Engineer: The target is Protein S100, from Theria: METPLEKALTTMVTTFHKYSAREGSKLTLSRKELKELIKKELCLGEMKESSIDDLMKSLDKNSDQEIDFKEYSVFLSTLCMAYNDFFLEDSQ

The starting antibody Fv, numbered sequentially along each chain, is: VH: QVQLVQSGAEVKKPGASVKVSCKAFGYSFLLRNIHWVRQAPGQGLEWVGWIFPLLGLTRYAQKFQGRVTMTRDTSISTAYMELSRLRSDDTAVYYCARGGESNGLAGESWGQGTMVTVSS VL: DIQMTQSPSSVSASVGDRVTIACQASQYISNKLNWYQQRPGKAPQLLIYAASNLHSGVPSRFSGSGSGTDFTLTINSLQPEDFATYYCQQTYYANKTFGGGTKLEIK

The two are predicted to dock like this:
Amino acid sequence: METPLEKALTTMVTTFHKYSAREGSKLTLSRKELKELIKKELCLGEMKESSIDDLMKSLDKNSDQEIDFKEYSVFLSTLCMAYNDFFLEDSQ
Amino acid sequence: QVQLVQSGAEVKKPGASVKVSCKAFGYSFLLRNIHWVRQAPGQGLEWVGWIFPLLGLTRYAQKFQGRVTMTRDTSISTAYMELSRLRSDDTAVYYCARGGESNGLAGESWGQGTMVTVSS
Amino acid sequence: DIQMTQSPSSVSASVGDRVTIACQASQYISNKLNWYQQRPGKAPQLLIYAASNLHSGVPSRFSGSGSGTDFTLTINSLQPEDFATYYCQQTYYANKTFGGGTKLEIK
Repeated sequence: METPLEKALTTMVTTFHKYSAREGSKLTLSRKELKELIKKELCLGEMKESSIDDLMKSLDKNSDQEIDFKEYSVFLSTLCMAYNDFFLEDSQ
Repeated sequence: QVQLVQSGAEVKKPGASVKVSCKAFGYSFLLRNIHWVRQAPGQGLEWVGWIFPLLGLTRYAQKFQGRVTMTRDTSISTAYMELSRLRSDDTAVYYCARGGESNGLAGESWGQGTMVTVSS
Repeated sequence: DIQMTQSPSSVSASVGDRVTIACQASQYISNKLNWYQQRPGKAPQLLIYAASNLHSGVPSRFSGSGSGTDFTLTINSLQPEDFATYYCQQTYYANKTFGGGTKLEIK
């Protein structure tokens, strides 16, 4: 039986491949694929091209203008850390 | 070279609102918290809150809850802090500061500050 | 609410001296304590994060220690440019509380 955490991990992986398989290399996200992933899966709305460029620069550590699975995983971890800080308790 | 550039000084009357801007340069605006910190003349530093630009998530110090709103415009890499129903004890320099890569780090790089004066 | 108490509130010292500044949290904060320097008329600058880690570019004469509730900032061989006010800040809780500050004056 798959636990909720295992399902979340599976969802992260299958989401990457859903978008990376659309064009170009099936093992990486292109700029276009990343844009669509963010728009549709993270509900962040329309992003300006300059914002997508900034995000690509931050994520694309090897400067090949594509996002491999490792870089995608770091991106998701960054989002998790932002949510974690949001859920910190106030002091008593 | 990371740089945060804030809007100019403001003079306001009690009861008004002020909106301070903070434009980011030299890093990915979306992925680092922006904190707001104020300092009344001759006084210490006081944390106001933070915003995470990508998601628009915010947390405010309880003292400011209900009077402060933090927003951003991702298209121009700019964060905003708006404080409403101003009183004379809101007179302070307001700083924006970029958080570190870890969520526990606040104030790795700072803007130049914006003086807000509230007087009748 | 958590209180961050700095002591002393001010200190006078000579160039070359060792200065120690204390910061006490009213509640447990692990090592989630930052130190900032603010020179007159300037924005604050980060010195130390997570109690003991020097921020990039900070001279090695600065050091931090402590965990839990009691923290110290130490300046070895005080220099004229170290004339400033020093603040601690906890980041363990959602409200990122600063200490009241310690003003360091050079004799």

Analyst: All structures and binding effects here are predictions from modelled interfaces, not measurements.

Engineer: What does heavy Leu30Gln/Leu105Arg do?

Analyst: It is predicted to improve binding and becomes the parent. In CDR-H1, heavy Leu30 lies against target Ser51 and Leu55, whereas glutamine's amide hydrogen-bonds to the Ser51 backbone. Heavy position 105, in CDR-H3, has no stable contact before or after. The new bond is a plausible reason, but neither substitution is tested alone.

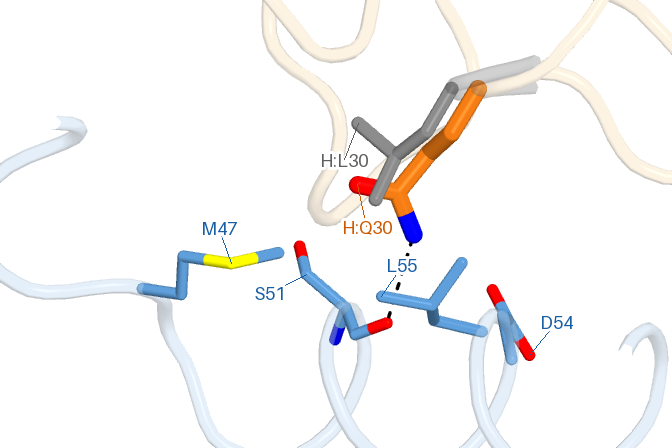
Heavy Leu30Gln near target Met47, Ser51, Asp54 and Leu55, with the old side chain gray, the new one orange and target residues blue. Throughout, dashed lines are the polar contacts of just the one model drawn; the text follows the consensus of the predictions, so the two can differ.

Engineer: What about heavy Asn33Asp?

Analyst: Computed binding goes down, so the parent stays. Heavy Asn33, in CDR-H1, hydrogen-bonds to target Asp85. Aspartate is similar in size but lacks the amide donor, and it sets a negative charge beside another. Losing the bond without gaining another contact may explain the decline.

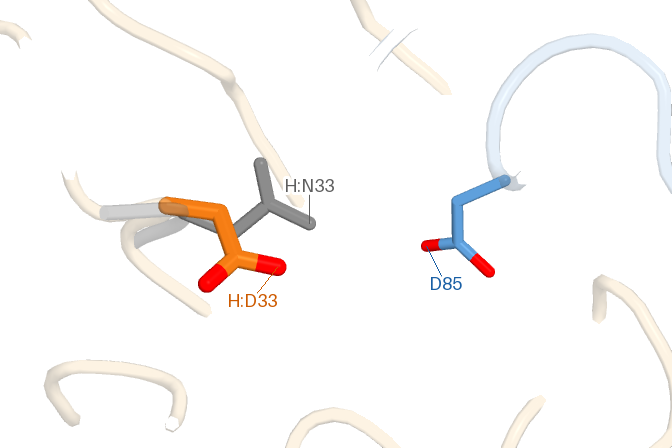
Heavy Asn33Asp beside target Asp85.

Engineer: And heavy Phe52Met?

Analyst: This candidate is expected to be a much weaker binder. The ring of heavy Phe52, in CDR-H2, rests on Leu79 and Ala82 in a target helix. The variant cannot be placed reliably, so its contacts are unknown. Methionine is also hydrophobic, but a flexible chain may be a poor substitute for a broad, rigid ring.

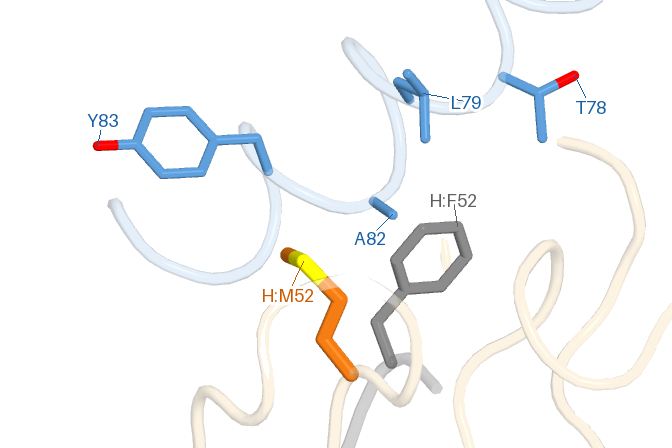
Heavy Phe52Met with target Thr78, Leu79, Ala82 and Tyr83.

Engineer: How does heavy Thr58Ile with light Asn95Asp fare?

Analyst: The calculation strongly disfavors it. Light Asn95, in CDR-L3, hydrogen-bonds to both the backbone and side chain of target Ser91. Aspartate loses those bonds and sits near the like charge of target Asp90, while light Tyr93 loses its contact with that residue. Heavy position 58, in CDR-H2, only grazes target Phe86 either way, so the light substitution seems the likelier cause.

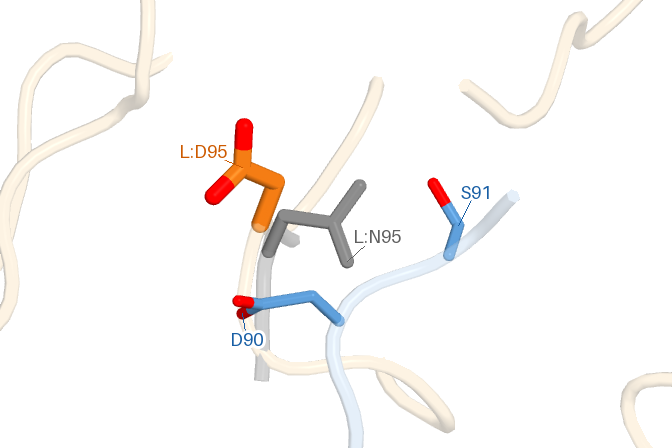
Light Asn95Asp near target Asp90 and Ser91.

Engineer: What happens with heavy Arg59Trp and light Ala94Trp?

Analyst: Computed binding drops sharply. Heavy Arg59, in CDR-H2, leans on target Phe86, hydrogen-bonds to the backbone of Phe86 and Leu88, and forms a salt bridge with Asp90. Light Ala94, in CDR-L3, touches target Leu88 and shares a backbone hydrogen bond with Glu89. The candidate has no dependable structure. Tryptophan cannot supply arginine's charge and may crowd either site, but the effects cannot be separated.

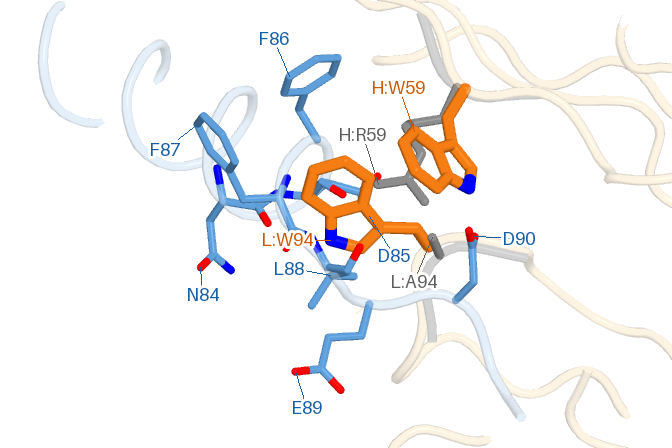
Heavy Arg59Trp and light Ala94Trp, overlaid on the parent's pose, with target residues Asn84 through Asp90.

Engineer: How about heavy Thr58Tyr/Asn103Arg?

Analyst: It is expected to reduce affinity greatly. In the parent, heavy Thr58 skims target Phe86, and heavy Asn103, in CDR-H3, sits against target Asp85. Arginine could in principle pair with that acid, but no trustworthy pose emerges. Both replacements are larger, so crowding is possible, though the contacts cannot establish it.

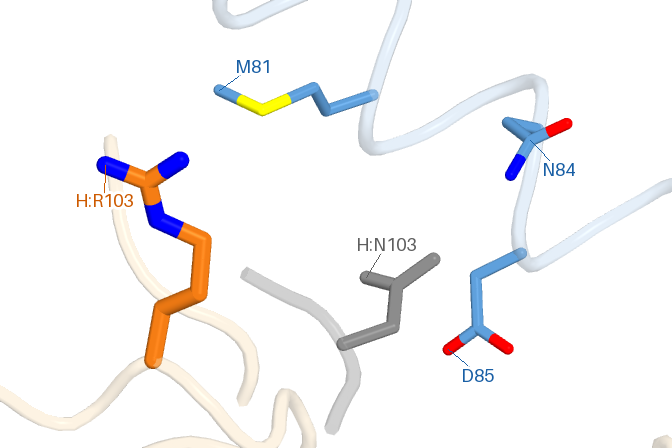
Heavy Asn103Arg, overlaid on the parent's pose, near target Met81, Asn84 and Asp85.

Engineer: And heavy Leu55Ile/Asn103Tyr?

Analyst: The pair is predicted to impair binding severely. Heavy Leu55, in CDR-H2, nestles against a hydrophobic patch of target Leu44, Leu79 and Tyr83. Isoleucine branches closer to the backbone and may fit it less well, while tyrosine puts a large ring at the position facing target Asp85. With the candidate's placement uncertain, either could be responsible.

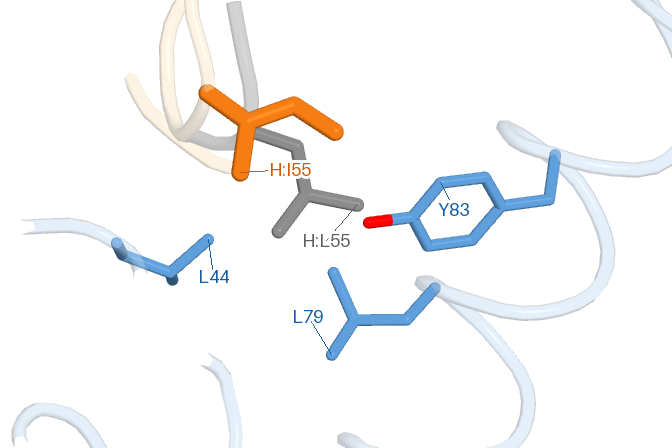
Heavy Leu55Ile with target Leu44, Leu79 and Tyr83.

Engineer: What comes of heavy Phe52His with light Tyr92Arg?

Analyst: A far weaker binder is expected, and its binding geometry is unresolved. Histidine offers target Leu79 and Ala82 a smaller, more polar ring. Light Tyr92, in CDR-L3, only brushes target Leu88 in the parent. Together with the methionine result, this suggests that the patch prefers phenylalanine, although the arginine may also contribute.

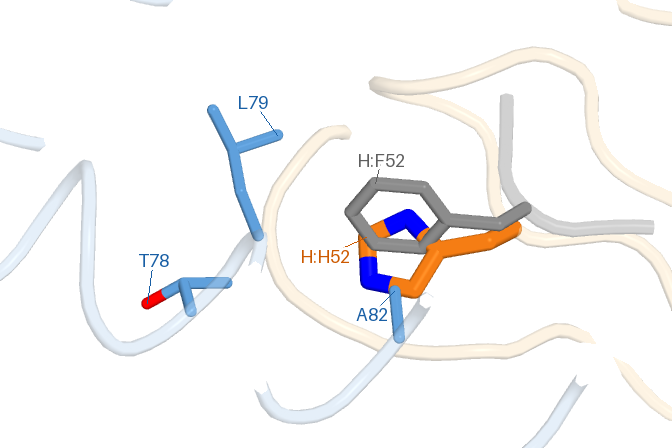
Heavy Phe52His near target Thr78, Leu79 and Ala82.

Engineer: What about heavy Gln30Leu with light Lys96Leu?

Analyst: Computed binding goes down steeply. The restored heavy Leu30 trades the backbone hydrogen bond for its original contacts with target Ser51 and Leu55. In CDR-L3, light Lys96 forms a salt bridge with target Asp85, whereas leucine finds no lasting contact. Neighboring light Asn95 also loses its bonds to target Ser91. Polar losses on both chains may matter.

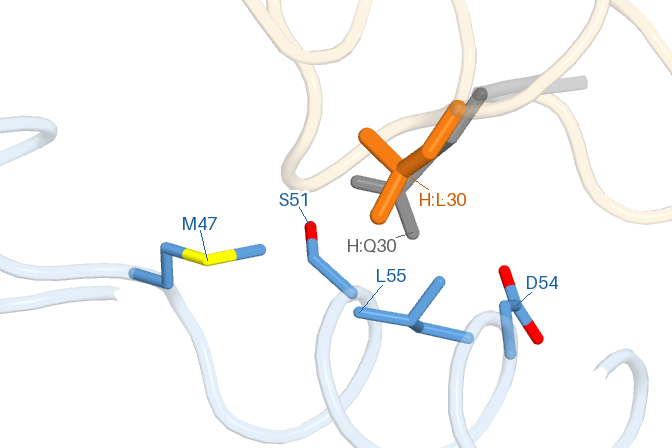
Heavy Gln30Leu with target Met47, Ser51, Asp54 and Leu55.

Engineer: And heavy Asn103His with light Lys96Met?

Analyst: This candidate is disfavored by the calculation. Heavy His103 keeps the contact with target Asp85, adds a hydrogen bond to it and reaches target Met81, while heavy Gln30 settles against target Ser51. Uncharged light Met96, however, has no consistent partner. The missing salt bridge may outweigh those gains.

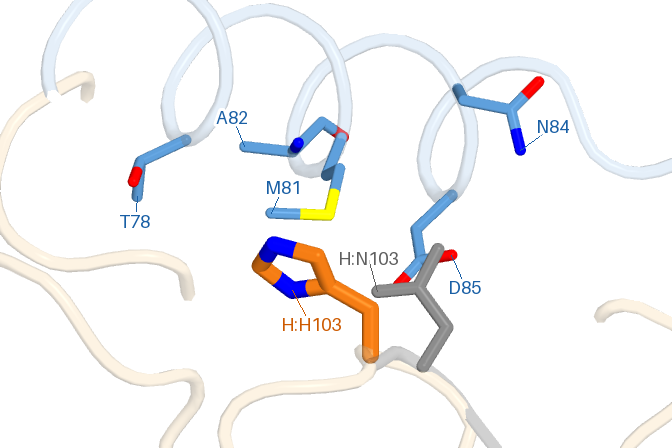
Heavy Asn103His among target Thr78, Met81, Ala82, Asn84 and Asp85.

Engineer: How does heavy Leu57Phe with light Lys96Leu compare?

Analyst: It is predicted to impair binding greatly. At heavy position 57, in CDR-H2, phenylalanine covers target Ala82, Tyr83 and Phe86, just as leucine does. The light Lys96 salt bridge disappears again. So do the hydrogen bonds from heavy Ser28 to target Ser58 and from light Asn95 to the target Ser91 backbone, along with heavy Arg59's packing against target Phe86. Removing the lysine is a recurring suspect, though it is never isolated.

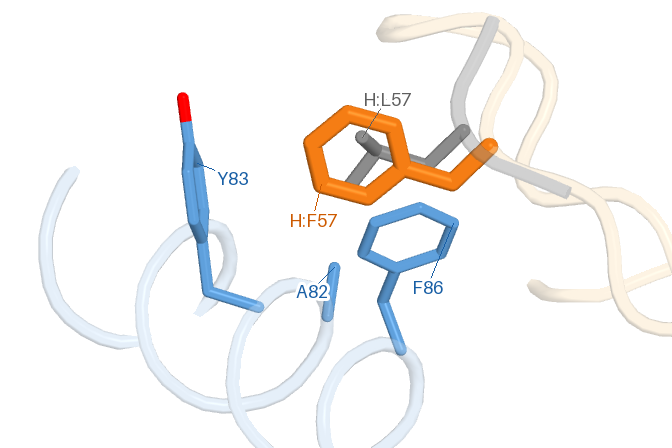
Heavy Leu57Phe beside target Ala82, Tyr83 and Phe86.

Engineer: What does heavy Gln30Asn/Leu31Ile do?

Analyst: Expected affinity is much reduced. In the parent, heavy Gln30 reaches the target Ser51 backbone, and its CDR-H1 neighbor Leu31 fits against target Leu55, Phe75 and Thr78. Asparagine shortens that reach and isoleucine changes the hydrophobic shape. Either might spoil the fit, but there is no reliable pose to check.

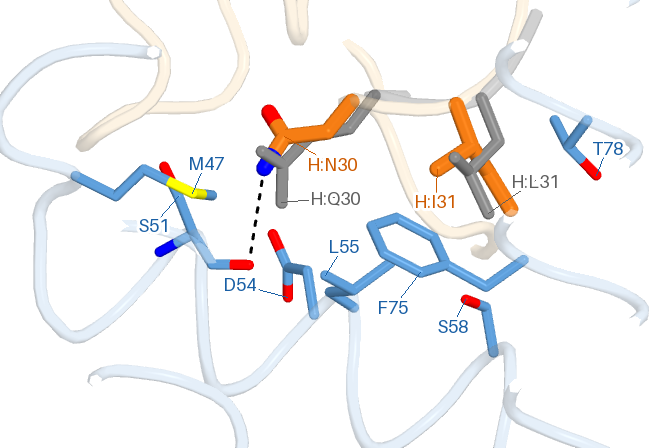
Heavy Gln30Asn/Leu31Ile with target residues including Ser51, Leu55, Phe75 and Thr78.

Engineer: How about heavy Arg32Tyr/Asn33Glu?

Analyst: Computed binding goes up, and this candidate becomes the parent. Heavy position 32, in CDR-H1, makes no persistent contact as either residue. Heavy Glu33 gives up asparagine's hydrogen bond and lies against target Asp85 despite their like charges. Its extra length may allow packing that aspartate lacks, or tyrosine may help indirectly, but the contacts do not clearly explain the gain.

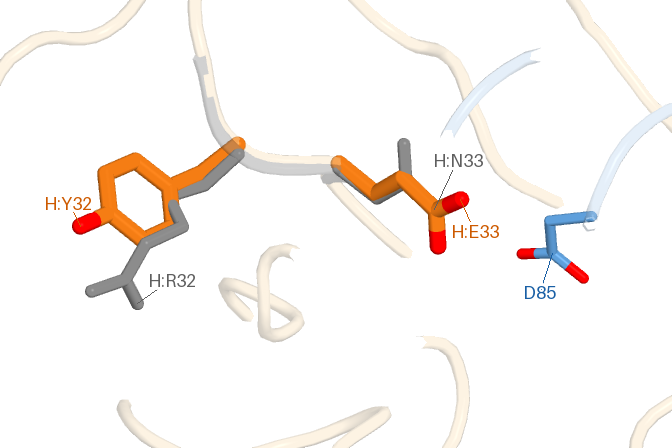
Heavy Arg32Tyr/Asn33Glu with target Asp85.

Engineer: And heavy Thr58Ile by itself?

Analyst: It is expected to enhance affinity and is carried forward. Isoleucine, like threonine, makes only glancing contact with target Phe86, so the contacts offer no explanation. Replacing a hydroxyl with hydrocarbon might influence the surrounding CDR-H2 residues. Although the parent differs, this adds suspicion that light Asn95Asp caused the loss when the two were paired.

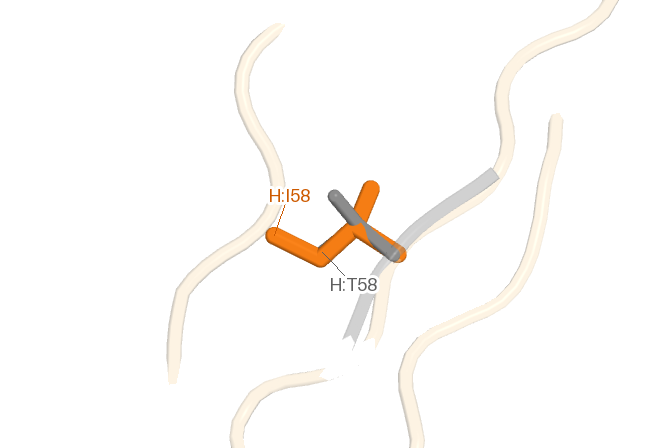
Heavy Thr58Ile, with no target residue near enough to draw.

Engineer: What about heavy Glu33Lys with light Gln27Tyr?

Analyst: It is heavily disfavored by the calculation, and the parent stays. Heavy Lys33 keeps touching target Asp85 and forms a salt bridge with it. Light Tyr27, in CDR-L1, rests on target Gln92, where glutamine scarcely reaches Ser91 and Gln92. Elsewhere, heavy Arg59 and light Asn95 lose their bonds to the backbone of target Leu88 and Ser91, respectively, and light Tyr93 leaves target Asp90. Those losses may outweigh the attractive charge pair.

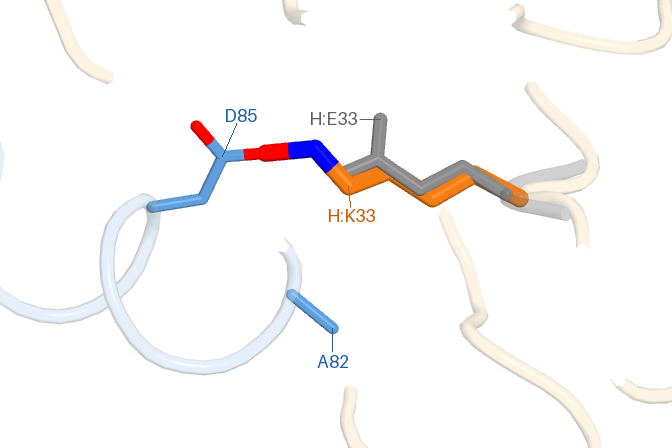
Heavy Glu33Lys near target Ala82 and Asp85.

Engineer: Which design is best overall?

Analyst: The one carrying heavy Leu30Gln/Arg32Tyr/Asn33Glu/Thr58Ile/Leu105Arg, with the light chain unchanged. It is expected to be a much stronger binder than the start, and its interface is modelled with confidence: VH: QVQLVQSGAEVKKPGASVKVSCKAFGYSFQLYEIHWVRQAPGQGLEWVGWIFPLLGLIRYAQKFQGRVTMTRDTSISTAYMELSRLRSDDTAVYYCARGGESNGRAGESWGQGTMVTVSS VL: DIQMTQSPSSVSASVGDRVTIACQASQYISNKLNWYQQRPGKAPQLLIYAASNLHSGVPSRFSGSGSGTDFTLTINSLQPEDFATYYCQQTYYANKTFGGGTKLEIK

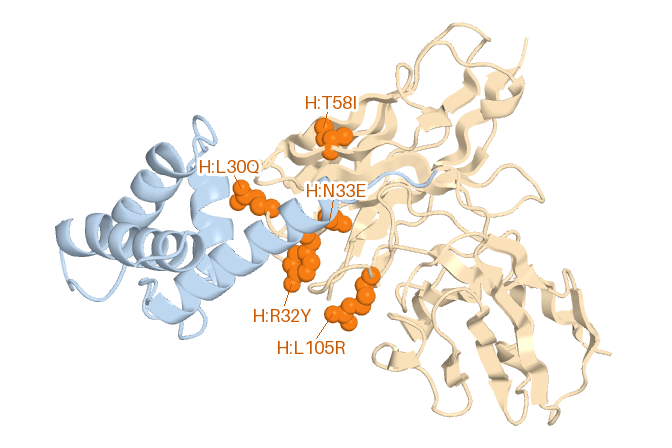
The final complex, with the target pale blue, the binder pale orange and side chains that differ from the start as orange spheres.

Engineer: What does this target want from a binder?

Analyst: The predictions favor well-fitted hydrophobic side chains against its helical surface: heavy Leu31, Phe52 and Leu55, alongside heavy Trp50, Leu54 and Leu57. The evidence is most direct for Phe52. They also favor isoleucine at heavy 58 and, as parts of paired substitutions, heavy Gln30 reaching the target Ser51 backbone and heavy Tyr32 with Glu33.

From target Asp85 to the end of the chain, they favor keeping a polar network: light Lys96 paired with target Asp85, heavy Arg59 with target Asp90 and nearby backbone, and light Asn95's neutral amide with target Ser91.

They disfavor candidates that remove those partners, swap the fitted leucines for isoleucine, or add bulk at light 94 or heavy 103, though that evidence comes from paired substitutions. Charge matching alone is a poor guide at heavy 33, where a new salt bridge is not favored when it comes with losses across the existing network.